Target, ribosome-binding factor A from the FCB group (possibly a single domain): MTEHDLPKVKDVIEQTLRERCGDVFELIAVRPDFDQYGDEILVIKAIFNEDRLGAQRTSGLIRHLRPKLAEVGTEAFPIISFIAKSELRDRDLEAFRSY

Starting antibody Fv, numbered sequentially along each chain: VH: EVQLVQSGPELKKPGASVKVSCKASGYTFTKYSINWVRQAPGQGLEWMGWINTTTGTPTYADDFKGRFVFSLDTSVSTAYLQISSLKAEDTAVYYCERGLKGENWGQGTLVTVSS VL: DIQVTQSPSSLSASVGDRVTITCITSTDIDGELNWYQQKPGKVPKLLISGGSDLAPGVPSRFSGSGSGTDFTLTISSLQPEDVATYYCLQTYEPPFTFGQGTKVEIK

Predicted structure:
Amino acid sequence: MTEHDLPKVKDVIEQTLRERCGDVFELIAVRPDFDQYGDEILVIKAIFNEDRLGAQRTSGLIRHLRPKLAEVGTEAFPIISFIAKSELRDRDLEAFRSY
Amino acid sequence: EVQLVQSGPELKKPGASVKVSCKASGYTFTKYSINWVRQAPGQGLEWMGWINTTTGTPTYADDFKGRFVFSLDTSVSTAYLQISSLKAEDTAVYYCERGLKGENWGQGTLVTVSS
Amino acid sequence: DIQVTQSPSSLSASVGDRVTITCITSTDIDGELNWYQQKPGKVPKLLISGGSDLAPGVPSRFSGSGSGTDFTLTISSLQPEDVATYYCLQTYEPPFTFGQGTKVEIK
Repeated sequence: MTEHDLPKVKDVIEQTLRERCGDVFELIAVRPDFDQYGDEILVIKAIFNEDRLGAQRTSGLIRHLRPKLAEVGTEAFPIISFIAKSELRDRDLEAFRSY
Repeated sequence: EVQLVQSGPELKKPGASVKVSCKASGYTFTKYSINWVRQAPGQGLEWMGWINTTTGTPTYADDFKGRFVFSLDTSVSTAYLQISSLKAEDTAVYYCERGLKGENWGQGTLVTVSS
Repeated sequence: DIQVTQSPSSLSASVGDRVTITCITSTDIDGELNWYQQKPGKVPKLLISGGSDLAPGVPSRFSGSGSGTDFTLTISSLQPEDVATYYCLQTYEPPFTFGQGTKVEIK
């Protein structure tokens, strides 16, 4: 993934998450990284305002997201963590804002 | 309050072109795709395709590859459907809708193609 | 492309009846099926997403069930305001495909 594409990558991730899960996210933090084999990944923390999202709201996210990531020029594999805001301290949330 | 407001009804002759607009408000336009759905009179719903509002990349269902063109003007939060070389069978209501869940629909635009 | 077969094409039932509408897909769609209601002269309205997730404001007499290739919309006690055409939509992979619709009327 090229560095000039990161803003479009973040927008595509946000678009997909909001479309499939609803407009429930306070923060979607995205950071490029590499796995233990040197393959490119995207570390995604999705902080949501409800108590639960339900499995059906998050089903198939990777399958729908990967083609859209390819459209903006990356084959990096997305690793998504869904975190309820109620389970975070303010300092934890602030750390994710600095991604 | 999310709103999708479509342009008014169109009466066209075969061979003409039409451009239907879908103006979005109440949300950040580039954070949701726009889908187009056709409904011919007395018939069911038909997914025509969608456009990625972040990249402008359209995806069309097979029956809508060719004469149907999706486009955007992000400066005015508007999606467009253009149909060229209109045929009588293009007579339908055309809906825009936001995202995959389909919670927000435009009011529909009737396009009538008649000699 | 994923084919979606909806049945029945129409039905007529009495107020209070349990109504069942089915959609069968040509391949396993991992529960990614939505149900819509379209009243005469109105725009479609989402009832159920993801096979079973009731949309906000939809009465609890509506429910969705099923998995794999077989999906069901149930109206536990039909009301006069439920007169509409109902559609399913698979959202598993493009091109997304609607069922042909089920017209529900009161007898």

The site was largely helical and highly charged. The heavy chain met target Gln15, Arg18 and Glu19 through CDR-H1, and Asp11, Gln15 and Glu71 through CDR-H2. The light chain faced target Arg20, Gln56, Ser59, Arg63 and His64. All structures and effects on binding were computed, and none was measured.

The first mutant, heavy-chain p.Ser33Gly with light-chain p.Tyr92Asn, underperformed the starting design in silico. Ser33 had hydrogen-bonded to target Glu19, while Tyr92 had rested against target Arg63 and made backbone hydrogen bonds to Arg63 and His64. The mutant could not be placed reliably, and losing either the hydroxyl or the ring could have been responsible.

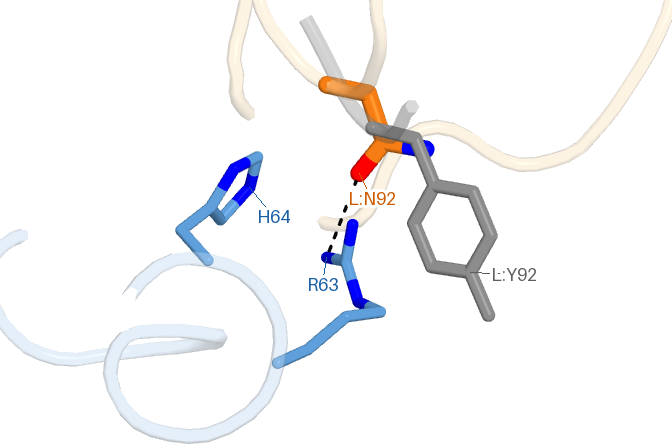
Light-chain p.Tyr92Asn near target Arg63 and His64, with the old side chain gray, the new one orange and target residues blue. The close-ups each come from a single predicted structure, whose polar contacts are dashed; the text counts only contacts that most of the models share.

Light-chain p.Gly31Ser/p.Thr91Asn was expected to be a stronger binder and became the current lead. Position 91 in CDR-L3 exchanged a backbone hydrogen bond to target His64 for one to Arg20, and the new Ser31 grazed target Gln56. Light-chain Asp30 lost its bond to target Ser59. The Arg20 contact may have helped, but neither mutation was tested alone.

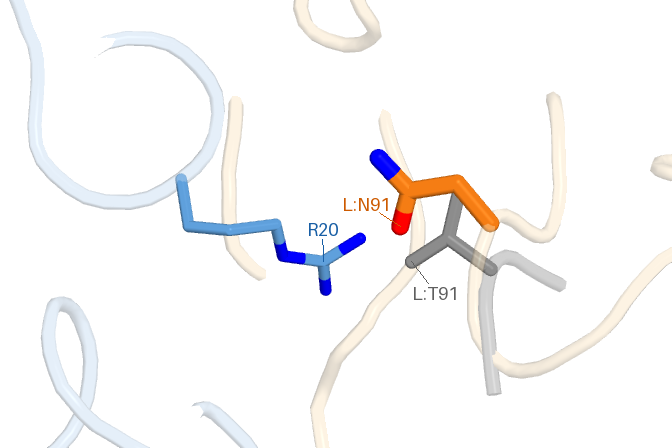
Light-chain p.Thr91Asn beside target Arg20.

Predicted affinity fell sharply with light-chain p.Glu32Phe/p.Asn91Asp, and no dependable pose emerged. Glu32 in CDR-L1 had formed salt bridges with target Arg20 and Arg63 and a hydrogen bond with His64. Phenylalanine can do neither, and the added carboxylate at 91, where the lead bonded to target Arg20, apparently did not compensate.

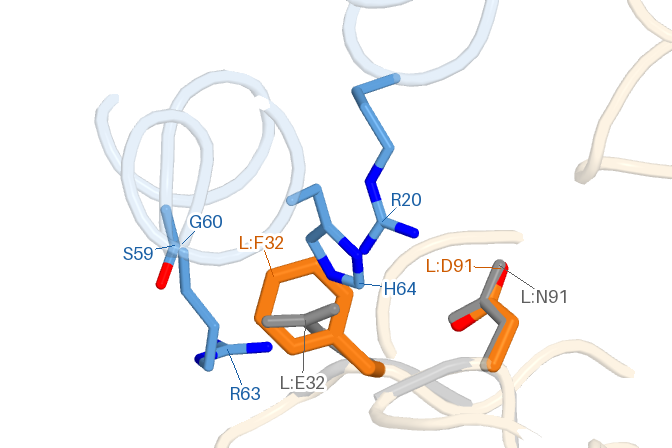
Light-chain p.Glu32Phe/p.Asn91Asp overlaid on the earlier pose, with target Arg20, Arg63 and His64.

Heavy-chain p.Ser33Gln with light-chain p.Ser52Tyr was expected to hurt considerably and left the binding mode uncertain. Glutamine can donate hydrogen bonds, but may have been too long to reproduce those of Ser33 to target Glu19. The tyrosine also added bulk where Ser52 had only brushed target Gln56.

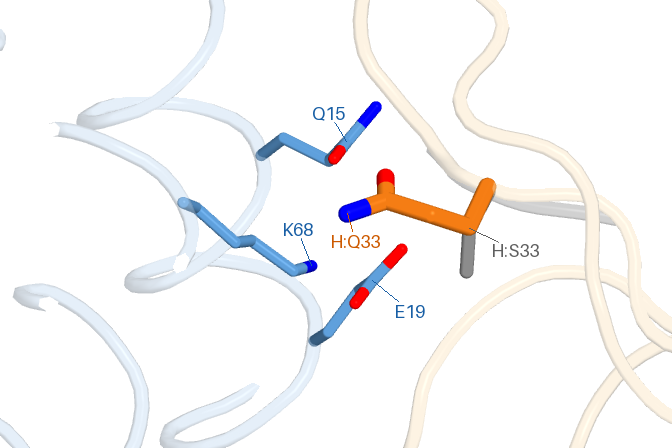
Heavy-chain p.Ser33Gln overlaid on the earlier pose, with target Gln15, Glu19 and Lys68.

The modelled interaction became much weaker with heavy-chain p.Asn52His/p.Thr53Arg. In the current lead, these CDR-H2 residues hydrogen-bonded to target Glu71 and Gln15, respectively. The mutant had no well-defined pose, suggesting that larger side chains fitted poorly here despite the acidic target residues nearby.

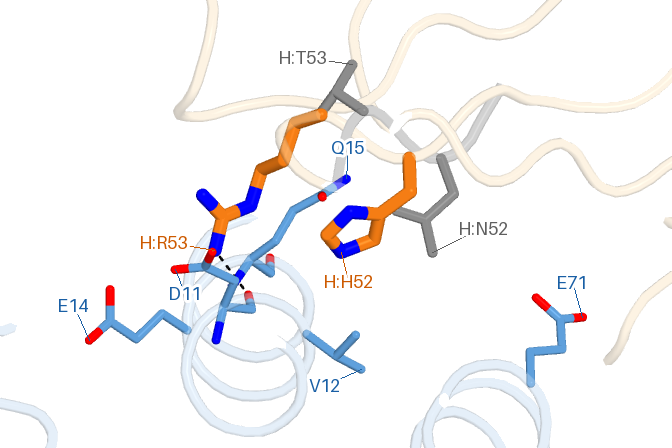
Heavy-chain p.Asn52His/p.Thr53Arg near target Asp11, Gln15 and Glu71.

Heavy-chain p.Tyr32Ile/p.Ser33Tyr was expected to be a weaker binder, and its placement was unreliable. Tyr32 had lain against target Arg18 and Glu19 and hydrogen-bonded to Asp23. Isoleucine lacks both its ring and its hydroxyl, while the new tyrosine may have crowded the bonds from position 33 to target Glu19.

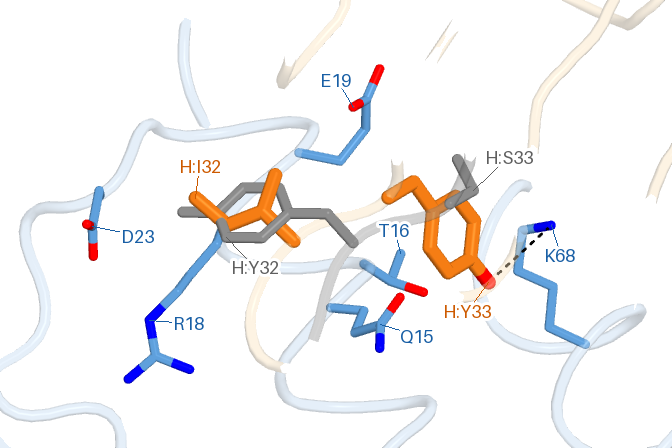
Heavy-chain p.Tyr32Ile/p.Ser33Tyr near target Arg18, Glu19 and Asp23.

Heavy-chain p.Ser33Phe/p.Leu100Met underperformed by a wide margin in silico, without a credible pose. Leu100 had no stable target contact in the current lead. The likelier cause was therefore the phenylalanine, which put a nonpolar ring where a small hydroxyl had met target Glu19.

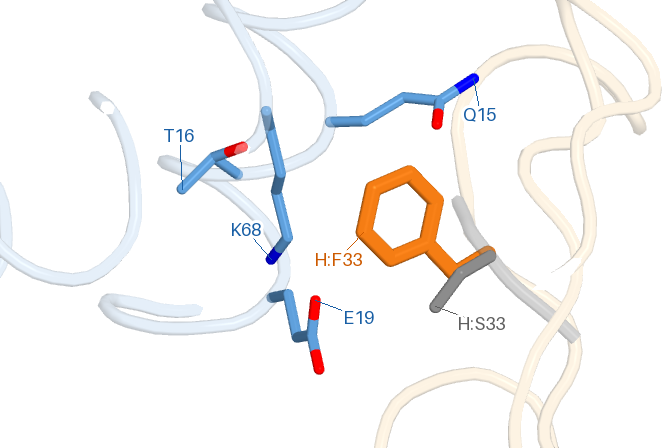
Heavy-chain p.Ser33Phe near target Gln15, Thr16 and Glu19.

Predicted affinity rose sharply with heavy-chain p.Thr54Ile/p.Lys101Gln, which became the current lead. Thr54 had contacted target Lys8, Asp11 and Val12. Ile54 lay against Asp11, Val12 and Gln15, offering more hydrocarbon to this part of the helix. In CDR-H3, Lys101 had sat near the like charge of target Arg57, whereas neutral Gln101 lightly touched target Glu19 and Arg20.

Heavy-chain Asn52 and Thr55 now hydrogen-bonded to target Gln15 and Glu71, respectively, although heavy-chain Lys31 lost its salt bridge to target Glu14. Better packing and relief of repulsion were both plausible contributors.

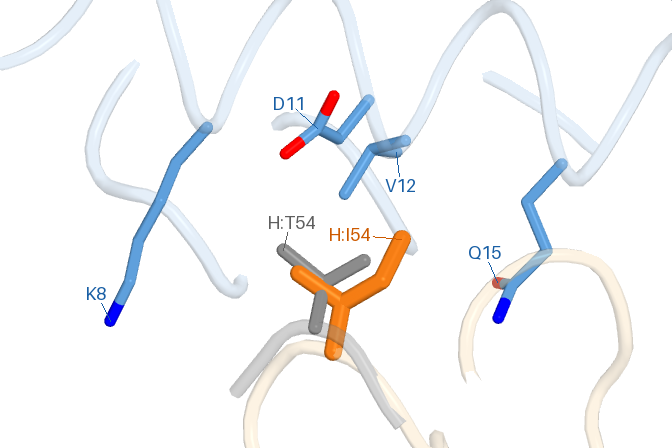
Heavy-chain p.Thr54Ile against target Lys8, Asp11, Val12 and Gln15.

Heavy-chain p.Leu100Asp with light-chain p.Gly51Ala outperformed the current lead in silico and replaced it. Neither position held a steady target contact before or after, so the effect was probably indirect. New hydrogen bonds joined the heavy-chain Lys31 backbone to target Arg18, heavy-chain Gln101 to the target Glu19 backbone, and light-chain Asp53 to target Gln56. The close approach between the positive charges of heavy-chain Lys31 and target Arg18 also disappeared.

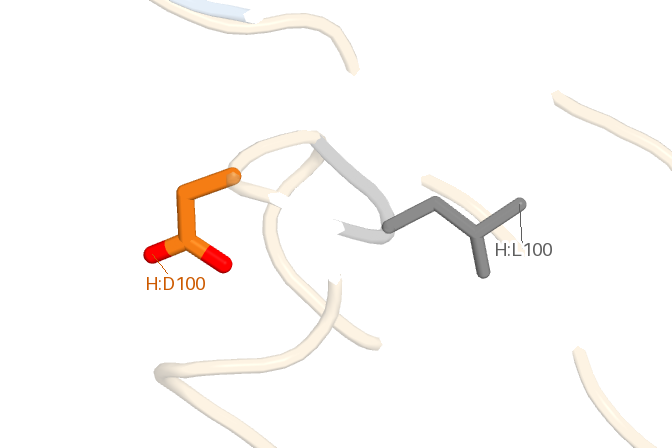
Heavy-chain p.Leu100Asp, with the old binder overlaid on the new pose and no target residue close enough to draw.

Heavy-chain p.Lys31Asp/p.Ile54Ser was expected to be a far weaker binder and could not be positioned with confidence. Aspartate might have complemented target Arg18, but lacked the long chain that Lys31 had laid against it. Serine likewise offered little to replace the packing of Ile54 on target Asp11, Val12 and Gln15.

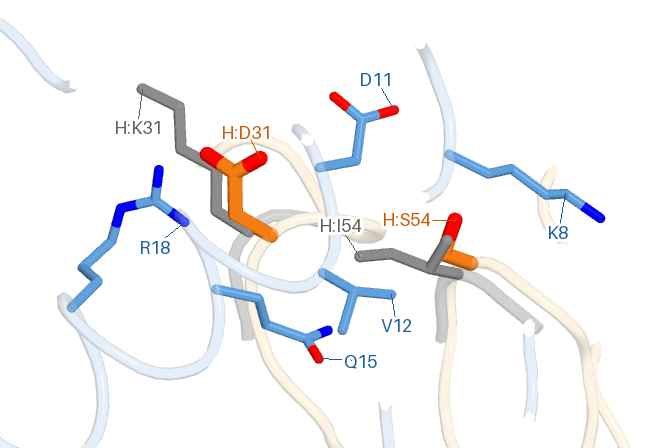
Heavy-chain p.Lys31Asp/p.Ile54Ser overlaid on the earlier pose, with target Asp11, Val12, Gln15 and Arg18.

With heavy-chain p.Tyr32Trp/p.Thr55Trp, the modelled interaction weakened markedly. Trp32 still covered target Arg18 and Glu19, while Trp55 traded the threonine's hydrogen bond to target Glu71 for packing on Lys8 and Val72. The pose moved, and heavy-chain Asn52, heavy-chain Gln101 and light-chain Asp53 lost their hydrogen bonds. The added bulk seemed to cost more than it provided.

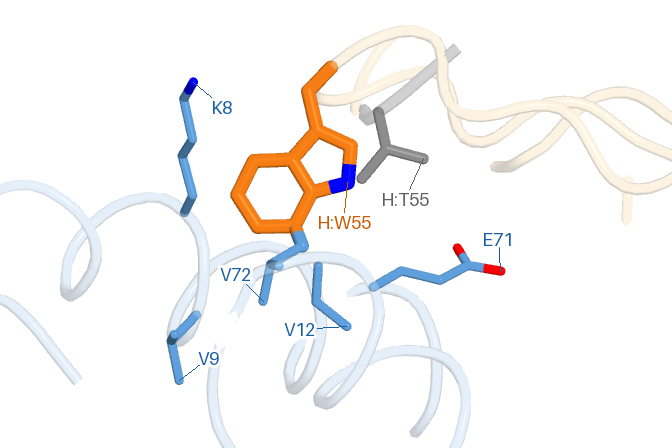
Heavy-chain p.Thr55Trp near target Lys8, Glu71 and Val72.

Heavy-chain p.Ser33Tyr with light-chain p.Glu32Trp caused a large fall in predicted affinity. Tyr33 leaned on target Gln15 and Glu19 without the serine's hydrogen bonds. Trp32 contacted target Arg20, Arg57 and Leu61 and bonded to the Ser59 backbone, but the salt bridges were gone. The binder shifted, and heavy-chain Thr55 and Thr57 lost their contacts with target Glu71. The new packing apparently could not replace the polar anchors.

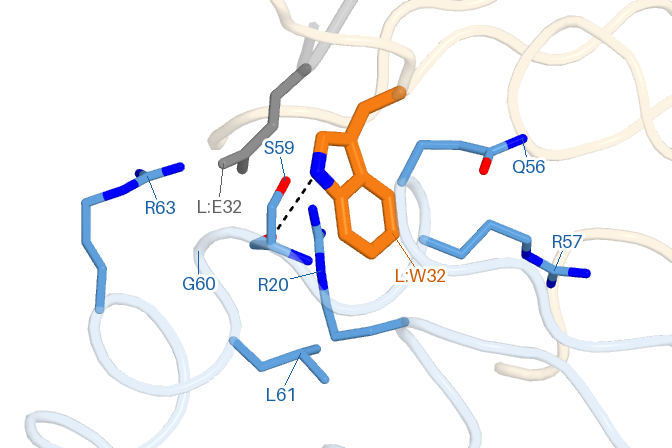
Light-chain p.Glu32Trp among target Arg20, Arg57, Ser59, Leu61 and Arg63.

Heavy-chain p.Ser33Gly/p.Gly99Asp was expected to hurt badly, and its pose was unresolved. It removed the Ser33 hydroxyl and placed a carboxylate where Gly99 had just reached target Glu19. That glutamate may thus have lost a donor and gained a repulsive neighbour.

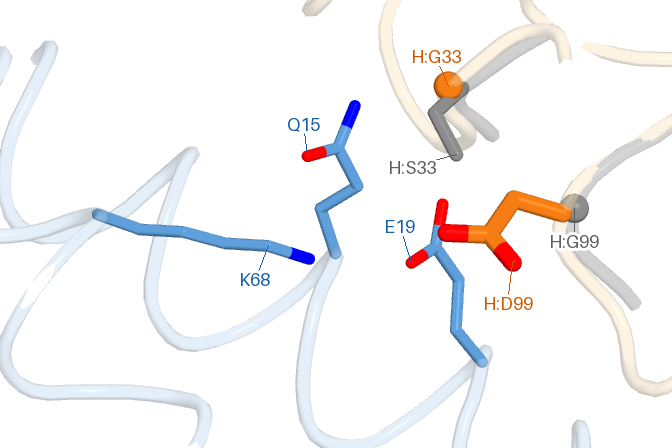
Heavy-chain p.Ser33Gly/p.Gly99Asp overlaid on the earlier pose, with target Gln15, Glu19 and Lys68.

Heavy-chain p.Tyr32Arg/p.Ser33Asp greatly underperformed in silico and gave no trustworthy complex. In the current lead's geometry, Arg32 would have faced target Arg18 and Asp33 would have faced target Glu19. Like charges thus replaced neutral packing and hydrogen bonding, a plausible reason for the loss.

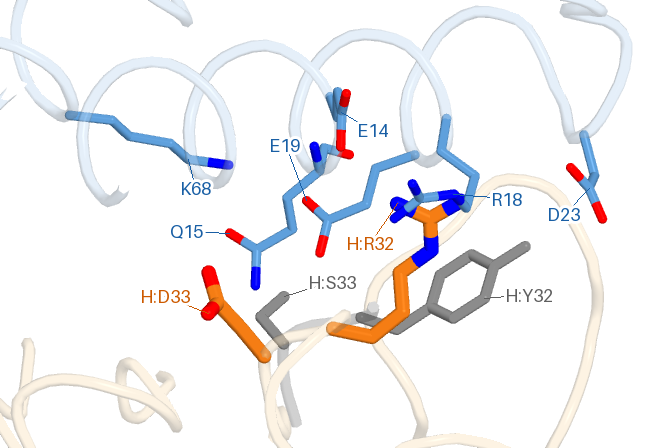
Heavy-chain p.Tyr32Arg/p.Ser33Asp overlaid on the earlier pose, with target Arg18, Glu19 and Asp23.

Light-chain p.Glu32Tyr/p.Gly50Ser was expected to bind much more weakly. Ser50 made fuller contact with target Gln56 than glycine had, and Tyr32 lay against target Arg20 and Ser59, bonding to the latter's backbone. However, the salt bridges to target Arg20 and Arg63 and the bond to His64 were lost. As with phenylalanine and tryptophan, the missing negative charge was the likely problem.

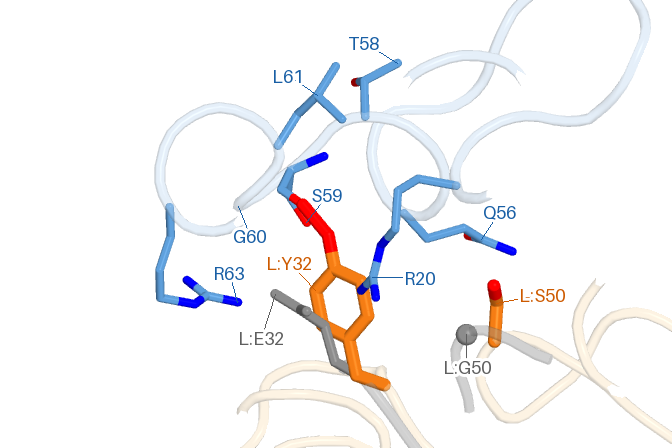
Light-chain p.Glu32Tyr/p.Gly50Ser near target Arg20, Gln56, Ser59 and Arg63.

Predicted affinity fell with heavy-chain p.Tyr32Met/p.Thr57Ala. Met32 preserved the packing on target Arg18 and Glu19, but Ala57 scarcely reached target Glu71, and heavy-chain Thr55 lost its bond to that residue. Heavy-chain Lys31 gained a salt bridge to target Asp23, but its backbone bond to Arg18 gave way to a like-charge approach. A looser hold on target Glu71 may have contributed.

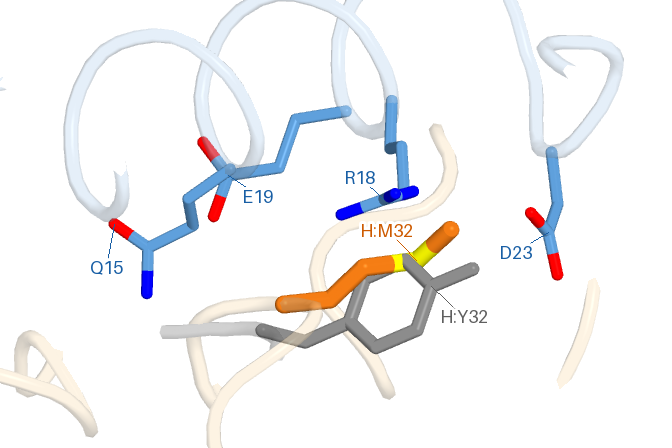
Heavy-chain p.Tyr32Met near target Arg18, Glu19 and Asp23.

The modelled interaction was far weaker with heavy-chain p.Asn52His/p.Ile54Leu. His52 kept the hydrogen bond to target Gln15 and added contact with Lys68, while Leu54 retained target Asp11 and Gln15 but lost Val12. Heavy-chain Thr55 also released target Glu71, and light-chain Asp53 released target Gln56. Side-chain shape in CDR-H2 appeared to matter even when the chemistry was similar.

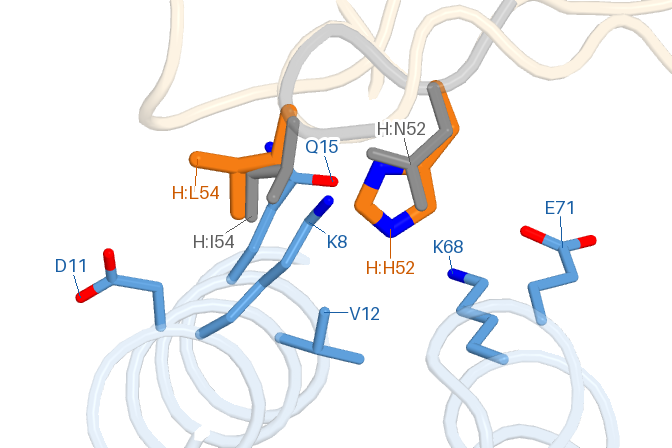
Heavy-chain p.Asn52His/p.Ile54Leu near target Val12, Gln15, Lys68 and Glu71.

The best design carried heavy-chain p.Thr54Ile/p.Leu100Asp/p.Lys101Gln and light-chain p.Gly31Ser/p.Gly51Ala/p.Thr91Asn. It had a confidently modelled interface and far outperformed the starting design in silico.

Final sequence: VH: EVQLVQSGPELKKPGASVKVSCKASGYTFTKYSINWVRQAPGQGLEWMGWINTITGTPTYADDFKGRFVFSLDTSVSTAYLQISSLKAEDTAVYYCERGDQGENWGQGTLVTVSS VL: DIQVTQSPSSLSASVGDRVTITCITSTDIDSELNWYQQKPGKVPKLLISGASDLAPGVPSRFSGSGSGTDFTLTISSLQPEDVATYYCLQNYEPPFTFGQGTKVEIK

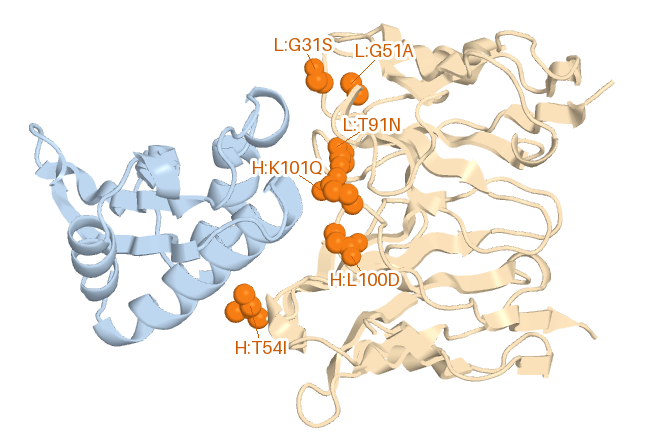
The final complex, with the target pale blue, the binder pale orange and side chains that differ from the start as orange spheres.

Because mutations came in pairs, individual preferences remained inferences. The predictions favored a small hydroxyl at heavy-chain 33 for target Glu19 and a carboxylate at light-chain 32 for target Arg20, Arg63 and His64. Every mutant that replaced either did worse. In CDR-H2, they favored isoleucine at 54 against target Val12, flanked by compact polar residues: Asn52 and Thr53 for target Gln15, and Thr55 and Thr57 for target Glu71. Heavy-chain Lys31 and Tyr32 supplied packing on target Arg18, as light-chain Tyr92 did on target Arg63. Neutral glutamine at heavy-chain 101 and asparagine at light-chain 91 completed the polar contacts around target Glu19 and Arg20.

The predictions disfavored aromatic replacements for the polar anchors, extra bulk in CDR-H2, and new like charges beside target Arg18 or Glu19. Overall, they favored closely fitted, mostly polar side chains, with a hydrophobic contact at target Val12.